The target is a DNA-binding response regulator of the NtrC family from Microvirga, and the sequence used here may be a single domain of it. The binding site is a mostly nonpolar helical surface, bordered by loops and acidic side chains.

Target sequence: MTVLVVEDQILVRIFAADFLEDAGFKVFEAAKADEALTALQARPDIQAIVTDVEMPGSMNGFELARAVHEQWPGVQVIVTSGRKHPGLEELPDAIPFLAKPYMPETVVNLIRQMATPQVVEAPASVGFA

Starting minibinder, 73 residues: SYGANDGKYLSIATLREILERLARKYARSDPRRHAQVQDLRRRFAVAERTGDDDELMRINDEALAIVLDARAD

This is the structural model for those sequences.
Amino acid sequence: MTVLVVEDQILVRIFAADFLEDAGFKVFEAAKADEALTALQARPDIQAIVTDVEMPGSMNGFELARAVHEQWPGVQVIVTSGRKHPGLEELPDAIPFLAKPYMPETVVNLIRQMATPQVVEAPASVGFA
Amino acid sequence: SYGANDGKYLSIATLREILERLARKYARSDPRRHAQVQDLRRRFAVAERTGDDDELMRINDEALAIVLDARAD
């Protein structure tokens, strides 16, 4: 499973990427929204994106999350922030938000749950004897 | 002050968590980097207790250097 980490703070980005790689993901990194969109356009194997809200450039993490949701509906999006609640715009309901400091295991668990929705598929198949 | 840099440096809570996780990561796999991280943890405890913002900034920078060095291997 291939994940894109979008984070402008180098230490946080490397830590998140290394943790996800140790958990068995293939990981790409971007420091800002422009790099993230370029990566999504170039890499159709990207299945999930974890983005910080507060990023420099023309687009913040809320704007990036909305663009990804609209242009790549098969890509799962997680939004993280260390400062303020996301408050100023409406995220699509399917986009989870994680406050920093977050537990890296929480990100891994969310990505795995979003890639394999248990409620829709697993209960129906369990009924076969 | 350290916390006033608007995301240039990690919050104290986030830096504490990263240092703890790096120590666990290296404890069995990389004794050299484990010793480096444990030194940062000792210095962090003093810097946090004494309010030494310059030392917290240095610890943040040194943690980054450790992880960048690990990627070069």
């Amino acid at each position: 499973m291939t994940v894109l980490v979008v984070e402008d703070q180098i230490l946080v980005r490397i830590f998140a990427a290394d943790f996800l790689e140790d958990a068995g993901f293939k990981v790409f990194e971007a420091a800002k929204a422009d790099e993230a969109l370029t990566a999504l356009q170039a890499r159709p194997d990207i299945q999930a994106i974890v983005t910080d809200v507060e990023m420099p450039g023309s687009m913040n993490g809320f704007e990036l999350a909305r663009a990804v949701h609209e242009q790549w509906p098969g890509v799962q999006v997680i939004v993280t922030s260390g400062r303020k609640h996301p408050g100023l715009e409406e995220l699509p309901d399917a986009i989870p938000f994680l406050a920093k400091p977050y537990m890296p295991e929480t990100v891994v668990n969310l990505i795995r749950q979003m890639a394999t929705p248990q409620v829709v598929e697993a209960p129906a198949s369990v009924g076969f004897a | 002050s350290y916390g006033a840099n608007d995301g240039k440096y990690l919050s104290i809570a986030t830096l504490r968590e990263i240092l703890e996780r790096l120590a666990r990561k290296y404890a069995r796999s990389d004794p050299r980097r484990h010793a480096q991280v444990q030194d940062l943890r000792r210095r962090f405890a003093v810097a946090e207790r004494t309010g030494d913002d310059d030392e917290l900034m240095r610890i943040n920078d040194e943690a980054l250097a450790i992880v960048l060095d690990a990627r070069a291997d």

At the start, the binder's first and third helices and a loop near its N-terminus cover target Q9, I10, L11, V12, I14 and F15. Binder K25 and R71 add salt bridges to the target's acidic edge at D18, D22 and E29. All structures and outcomes here are computed predictions, and none comes from an experiment. Each mutant is made from, and compared with, the best design so far, called the working design.

## Mutant 1: R32E

Binder R32, in helix 2, has no lasting contact with the target. What does reversing its charge with R32E do?

Prediction: The mutant ranks about level with the working design and is not kept. Glutamate also makes no lasting contact, which probably explains the indifference.

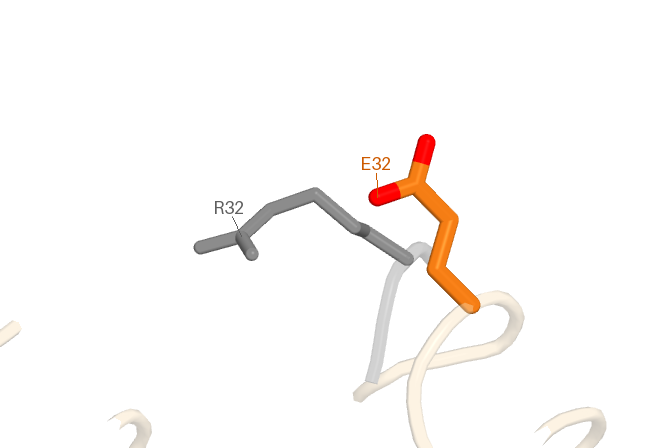
R32E, with the old side chain gray and the new one orange; target residues, blue in close-ups, are too distant to appear here. Here and below, any dashes link polar atoms that lie close in one sampled model; the text goes by what most predictions agree on, which may be fewer bonds.

## Mutant 2: L68Y

In helix 3, binder L68 rests against target I14. How does the larger, aromatic replacement L68Y fare?

Prediction: It is predicted to bind worse and is dropped. The complex cannot be modelled reliably, so there are no contacts to explain the result.

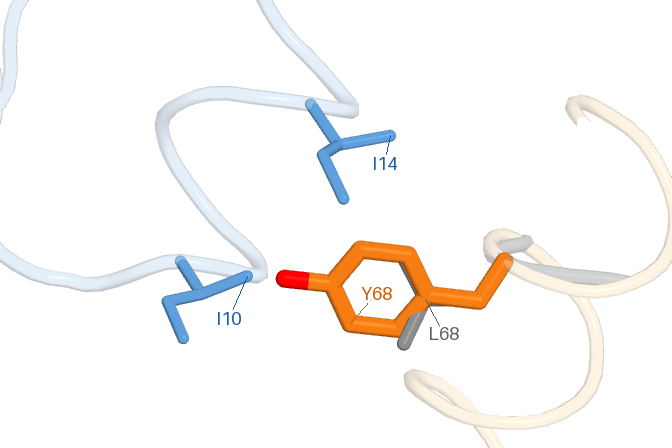
L68Y near target I10 and I14, with the mutant laid onto the earlier design's pose.

## Mutant 3: V67L

Binder V67, also in helix 3, touches target L11 and I14. What happens when V67L adds one carbon?

Prediction: This mutant scores far above the working design and takes its place. L67 lies against target I14 and F15. Binder N60 and A63 now meet target L11 and binder L64 reaches target I14, while binder L10 and L68 lose their respective contacts with those two residues. Leucine's longer reach probably seats the helix better on the nonpolar patch.

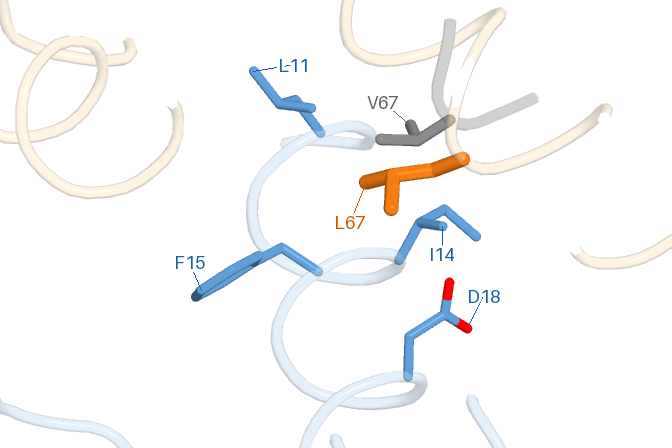
V67L among target L11, I14, F15 and D18.

## Mutant 4: G7K

G7, in the binder's loop, only grazes target E54. Does adding a long, positive side chain with G7K matter?

Prediction: Binding is expected to stay much the same, so glycine remains. K7 forms a backbone hydrogen bond to target Q9, and several contacts shift elsewhere. Glycine made such a bond in the starting design, suggesting that lysine's side chain adds little.

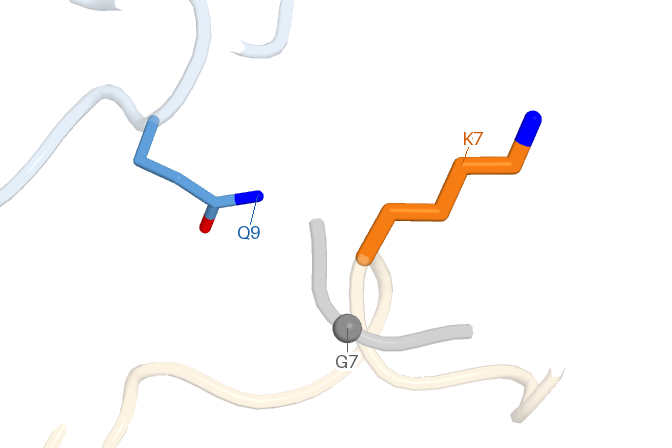
G7K beside target Q9, with the old binder laid onto the new pose.

## Mutant 5: L64Q

From helix 3, binder L64 spans target I10, L11 and I14. What follows from the polar replacement L64Q?

Prediction: The mutant ranks lower, and leucine stays. Q64 retains only target I10, and a few contacts gained elsewhere do not compensate. An amide is probably a poor partner for three hydrocarbon side chains that offer it no hydrogen bonds.

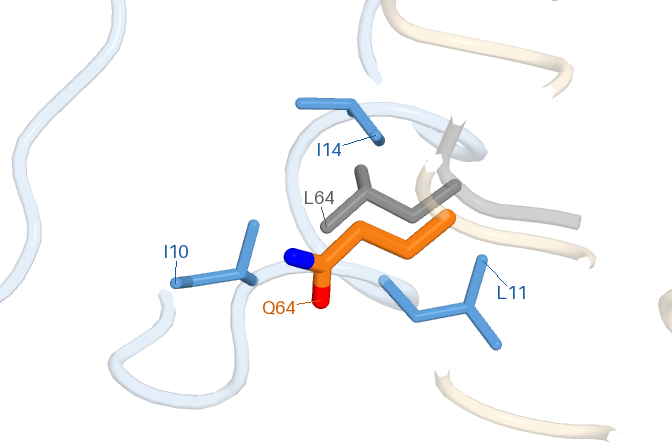
L64Q facing target I10, L11 and I14.

## Mutant 6: I18M/R21T

In helix 1, binder I18 touches target L11, V12 and F15. Binder R21 lies against target F15 and P104 and forms a salt bridge with E105. What does I18M/R21T do?

Prediction: The pair is expected to hurt binding and is not carried forward. M18 loses target V12, and T21 loses the salt bridge. A poorer fit around target F15 is plausible, but the two effects cannot be separated.

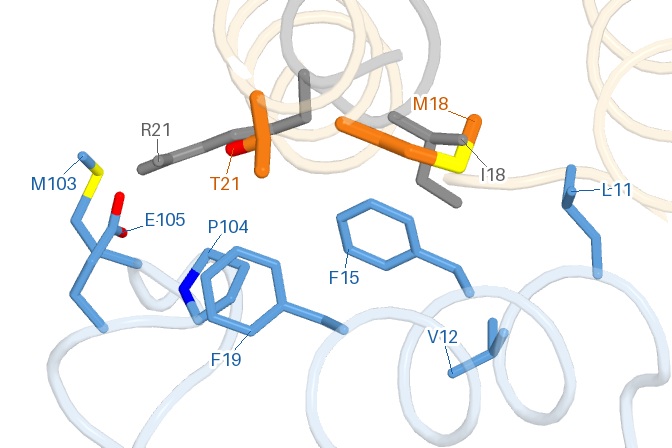
I18M/R21T with target L11, V12, F15, P104 and E105.

## Mutant 7: R21A/L67A

Binder R21 contacts target F15, P104 and E105, while binder L67 covers target I14 and F15. How does R21A/L67A compare?

Prediction: It scores far below the working design, which stands. A21 keeps only target F15, and A67 scarcely reaches target L11 and I14. Binder N60, A63 and L64 also lose contacts. Methyl groups probably leave the interface underfilled, though neither replacement can be blamed alone.

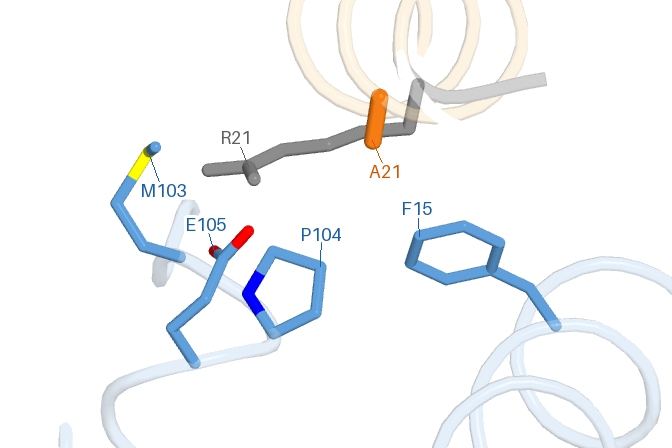
R21A with target F15, M103, P104 and E105.

## Mutant 8: E17L

Binder E17, in helix 1, has no consistent partner on the target. What comes of exchanging its acid for a hydrocarbon in E17L?

Prediction: The mutant is predicted to bind better and becomes the working design, now V67L/E17L. Binder L17 and A13 both settle against target P101, and binder K8 gains a backbone hydrogen bond to target Q9. Leucine likely suits the nonpolar proline ring, extending the interface onto that loop.

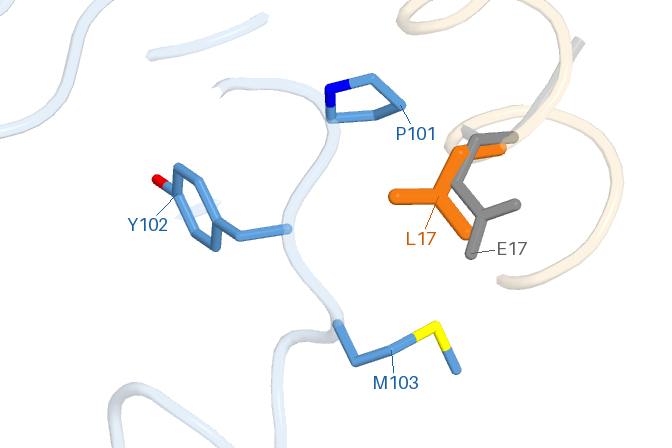
E17L next to target P101, Y102 and M103.

## Mutant 9: L67V

Binder L67 sits on target I14 and F15. With E17L in place, what is the effect of going back to valine with L67V?

Prediction: The reversal ranks far lower and is discarded. V67 touches target L11 and I14 but misses F15, and binder R21 moves from target P104 and E105 to D18 and F19. Reach at position 67 thus seems to influence how helix 1 sits too.

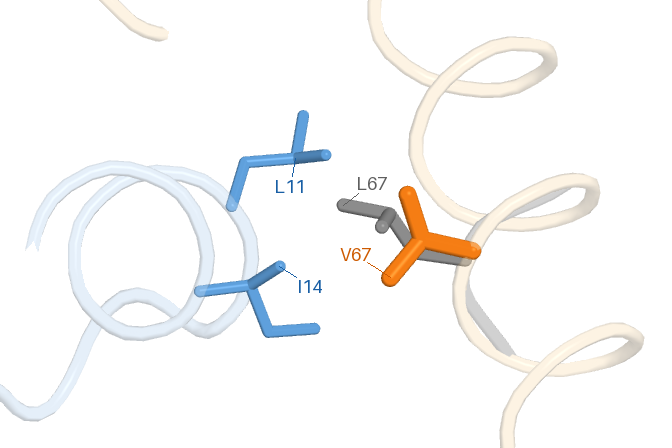
L67V near target L11 and I14, with the old binder laid onto the new pose.

## Mutant 10: L10D/L67F

The binder's loop residue L10 touches target L11 and V12, and binder L67 touches target I14 and F15. How does L10D/L67F fare?

Prediction: Far worse binding is predicted, so both leucines stay. D10 instead meets target G82 and hydrogen-bonds to the backbone of R83, and binder K8 loses its bond to target Q9. F67 keeps leucine's partners and adds target D18. Aspartate may draw the loop away, or the ring may be too bulky; this pair cannot distinguish the two.

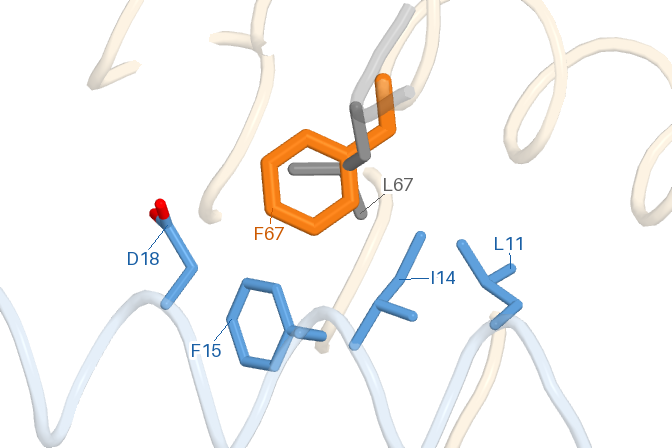
L67F among target L11, I14, F15 and D18.

## Mutant 11: L10I

What if binder L10, against target L11 and V12, becomes its isomer through L10I?

Prediction: The ranking hardly moves, and the working design is unchanged. The isoleucine touches target Q9 and V12, while binder K8 loses its hydrogen bond. The loop seems to accept either nonpolar shape.

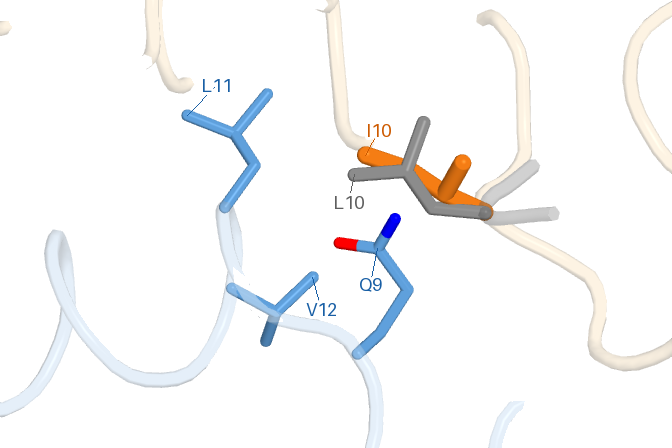
L10I beside target Q9, L11 and V12.

## Mutant 12: L67R

Binder L67 covers target I14 and F15, close to the acidic D18. What does a positive charge do here, in L67R?

Prediction: It is expected to hurt binding greatly and is not adopted. R67 keeps target I14 and forms a salt bridge with D18, but loses F15. Binder L22 also leaves target F15, and binder R21 trades target P104 and E105 for F19 and D22. The charge pair apparently cannot replace the lost nonpolar packing.

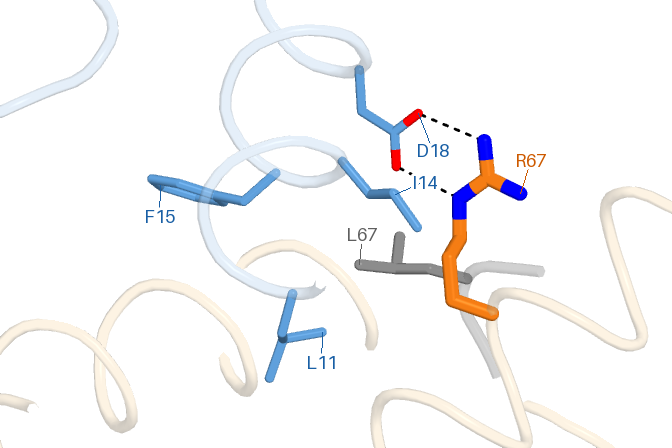
L67R with target L11, I14, F15 and D18.

## Mutant 13: L67K

Lysine carries the same charge on a smaller end group. How does L67K compare with the binder's leucine on target I14 and F15?

Prediction: This mutant scores below the working design, so L67 remains. K67 touches target I14 and pairs with D18, but neither it nor binder L22 holds target F15, and binder K8 loses its hydrogen bond. Uncovering target F15 is again a likely cost.

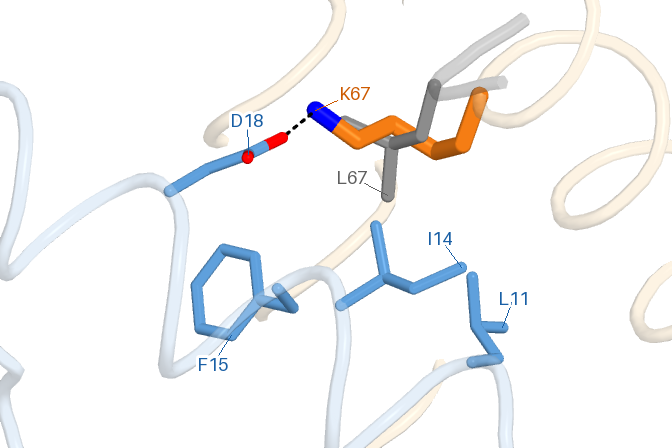
L67K facing target L11, I14, F15 and D18.

## Mutant 14: R21I

Binder R21 lies along target F15 and P104 and pairs with E105. What happens when R21I removes its charge?

Prediction: The two designs score about alike, and arginine is retained. I21 gives up the salt bridge, keeps target F15 and P104, and adds F19. Either the bridge contributes little or the extra packing offsets its loss.

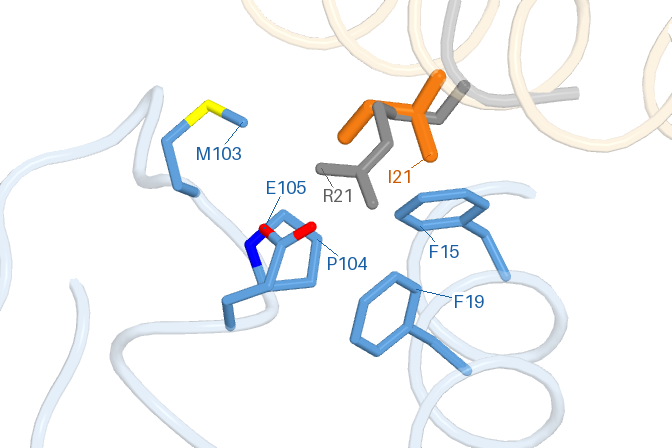
R21I near target F15, F19, P104 and E105.

## Mutant 15: I18R/R21A

Binder I18 contacts target L11, V12 and F15, and binder R21 contacts target F15, P104 and E105. What does moving the arginine one helical turn, through I18R/R21A, do?

Prediction: The mutant ranks far lower and is set aside. Its placement on the target is too uncertain to read contacts from. Burying a charge at position 18 could be costly, but the shortened residue 21 may also contribute.

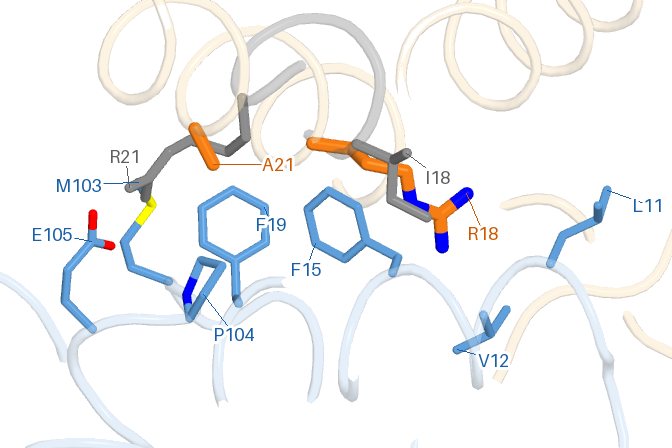
I18R/R21A with target L11, V12, F15, P104 and E105.

## Mutant 16: K8T

In the binder's loop, K8 makes a backbone hydrogen bond to target Q9. How does the shorter, neutral K8T fare?

Prediction: It is predicted to bind about equally well, and lysine stays. T8 rests against target D8 in place of making that bond, which suggests the bond is not essential.

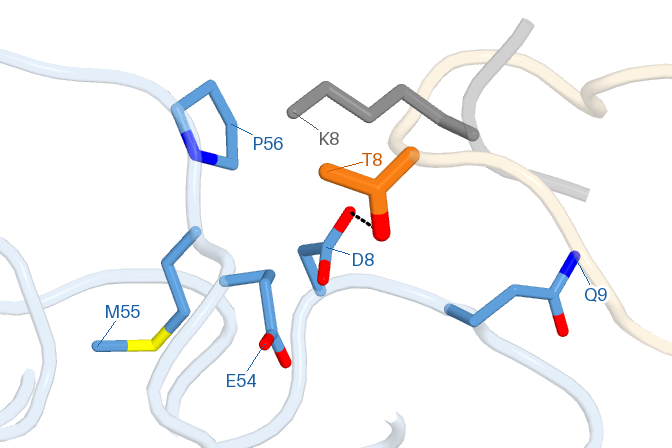
K8T near target D8, Q9 and E54.

## Mutant 17: L10P/N60S

Binder L10 touches target L11 and V12, while binder N60, in helix 3, just brushes target L11. What is the effect of L10P/N60S?

Prediction: The pair ranks higher, and both replacements join the working design. P10 lies against target Q9 and L11, and S60 remains at the fringe of target L11. Proline restricts the backbone and may steady the loop, though this mutant alone cannot assign the credit.

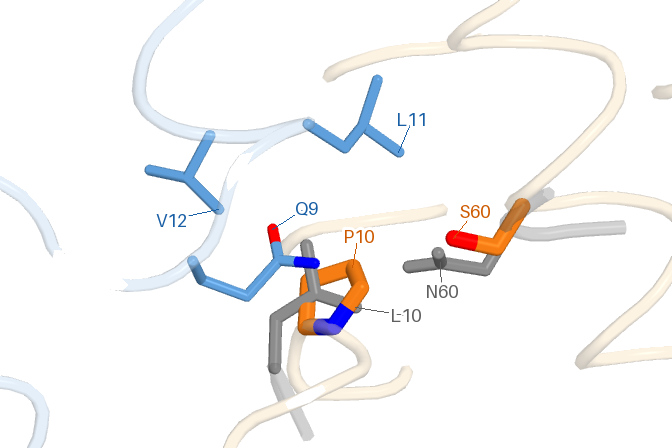
L10P/N60S with target Q9, L11 and V12.

## Mutant 18: I18F

Binder I18 now contacts target L11 and F15. What does an aromatic ring do there, in I18F?

Prediction: The mutant is predicted to bind worse, so isoleucine is kept. F18 adds target V12 to those partners, but binder P10 loses target Q9. The ring may crowd the neighbouring loop.

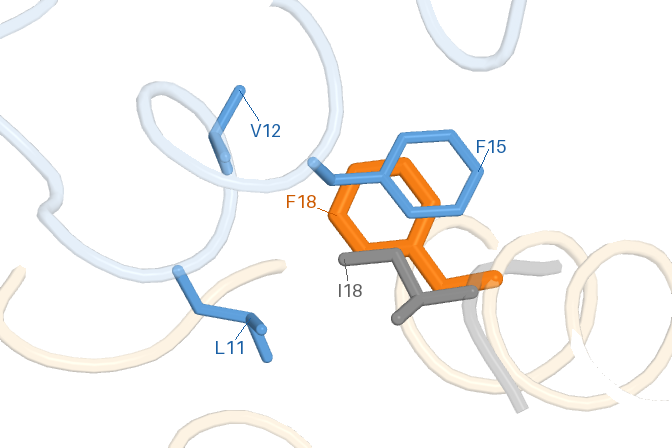
I18F against target L11, V12 and F15.

## Mutant 19: P10L

Binder P10 touches target Q9 and L11. What happens when P10L restores leucine while binder S60 stays?

Prediction: It scores below the working design, and proline remains. L10 touches only target Q9, and binder K8 loses its backbone hydrogen bond. This isolates a benefit from proline, perhaps through the shape it gives the loop.

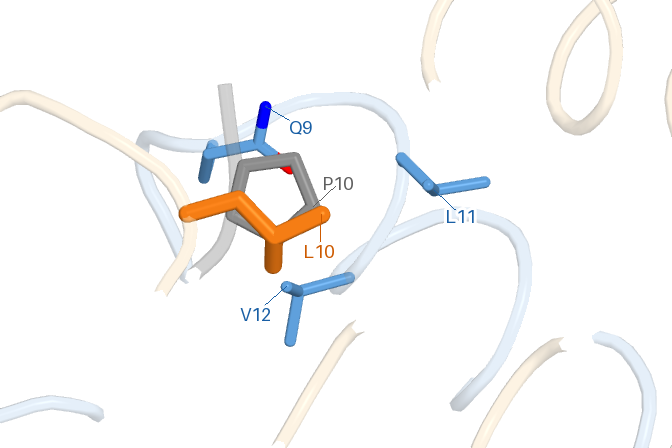
P10L beside target Q9, L11 and V12.

## What does this target want from a binder?

The best design overall carries L10P/E17L/N60S/V67L. It ranks far higher than the start, and its interface is modelled with confidence.

Final sequence: SYGANDGKYPSIATLRLILERLARKYARSDPRRHAQVQDLRRRFAVAERTGDDDELMRISDEALAILLDARAD

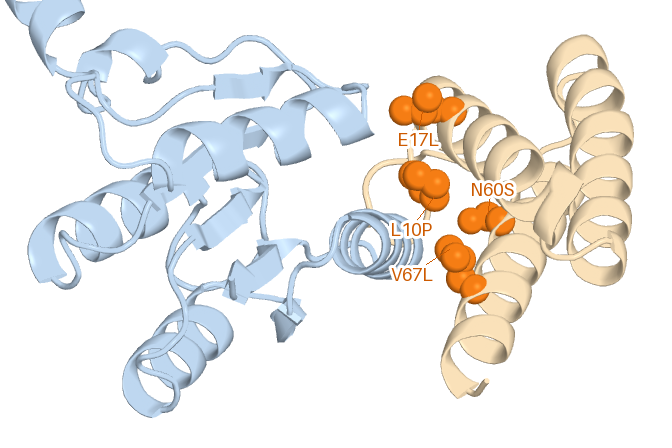
The whole final complex, with the target pale blue, the binder pale orange and side chains that differ from the start as orange spheres.

The predictions favor well-fitted aliphatic side chains over target I10, L11, I14 and F15. The clearest preference is leucine at binder position 67, which reaches both target I14 and F15. Leucines at binder positions 64 and 68 and isoleucine at 18 support it.

Around that core, they favor proline at binder position 10 and leucine over glutamate at 17, although L17's contact with target P101 is not among those seen in the final complex. Binder position 21 accepts arginine or isoleucine, both of which cover target F15 and P104. Binder K25 and R71 pair with the acidic edge but were never varied. The replacements at binder positions 7, 8 and 32 make little difference, and N60S has no demonstrated benefit of its own.

The predictions argue against valine or a positive charge at binder position 67, even when that charge gains a salt bridge. They also disfavor glutamine at 64 and the larger aromatic side chains tried at 18 and 68.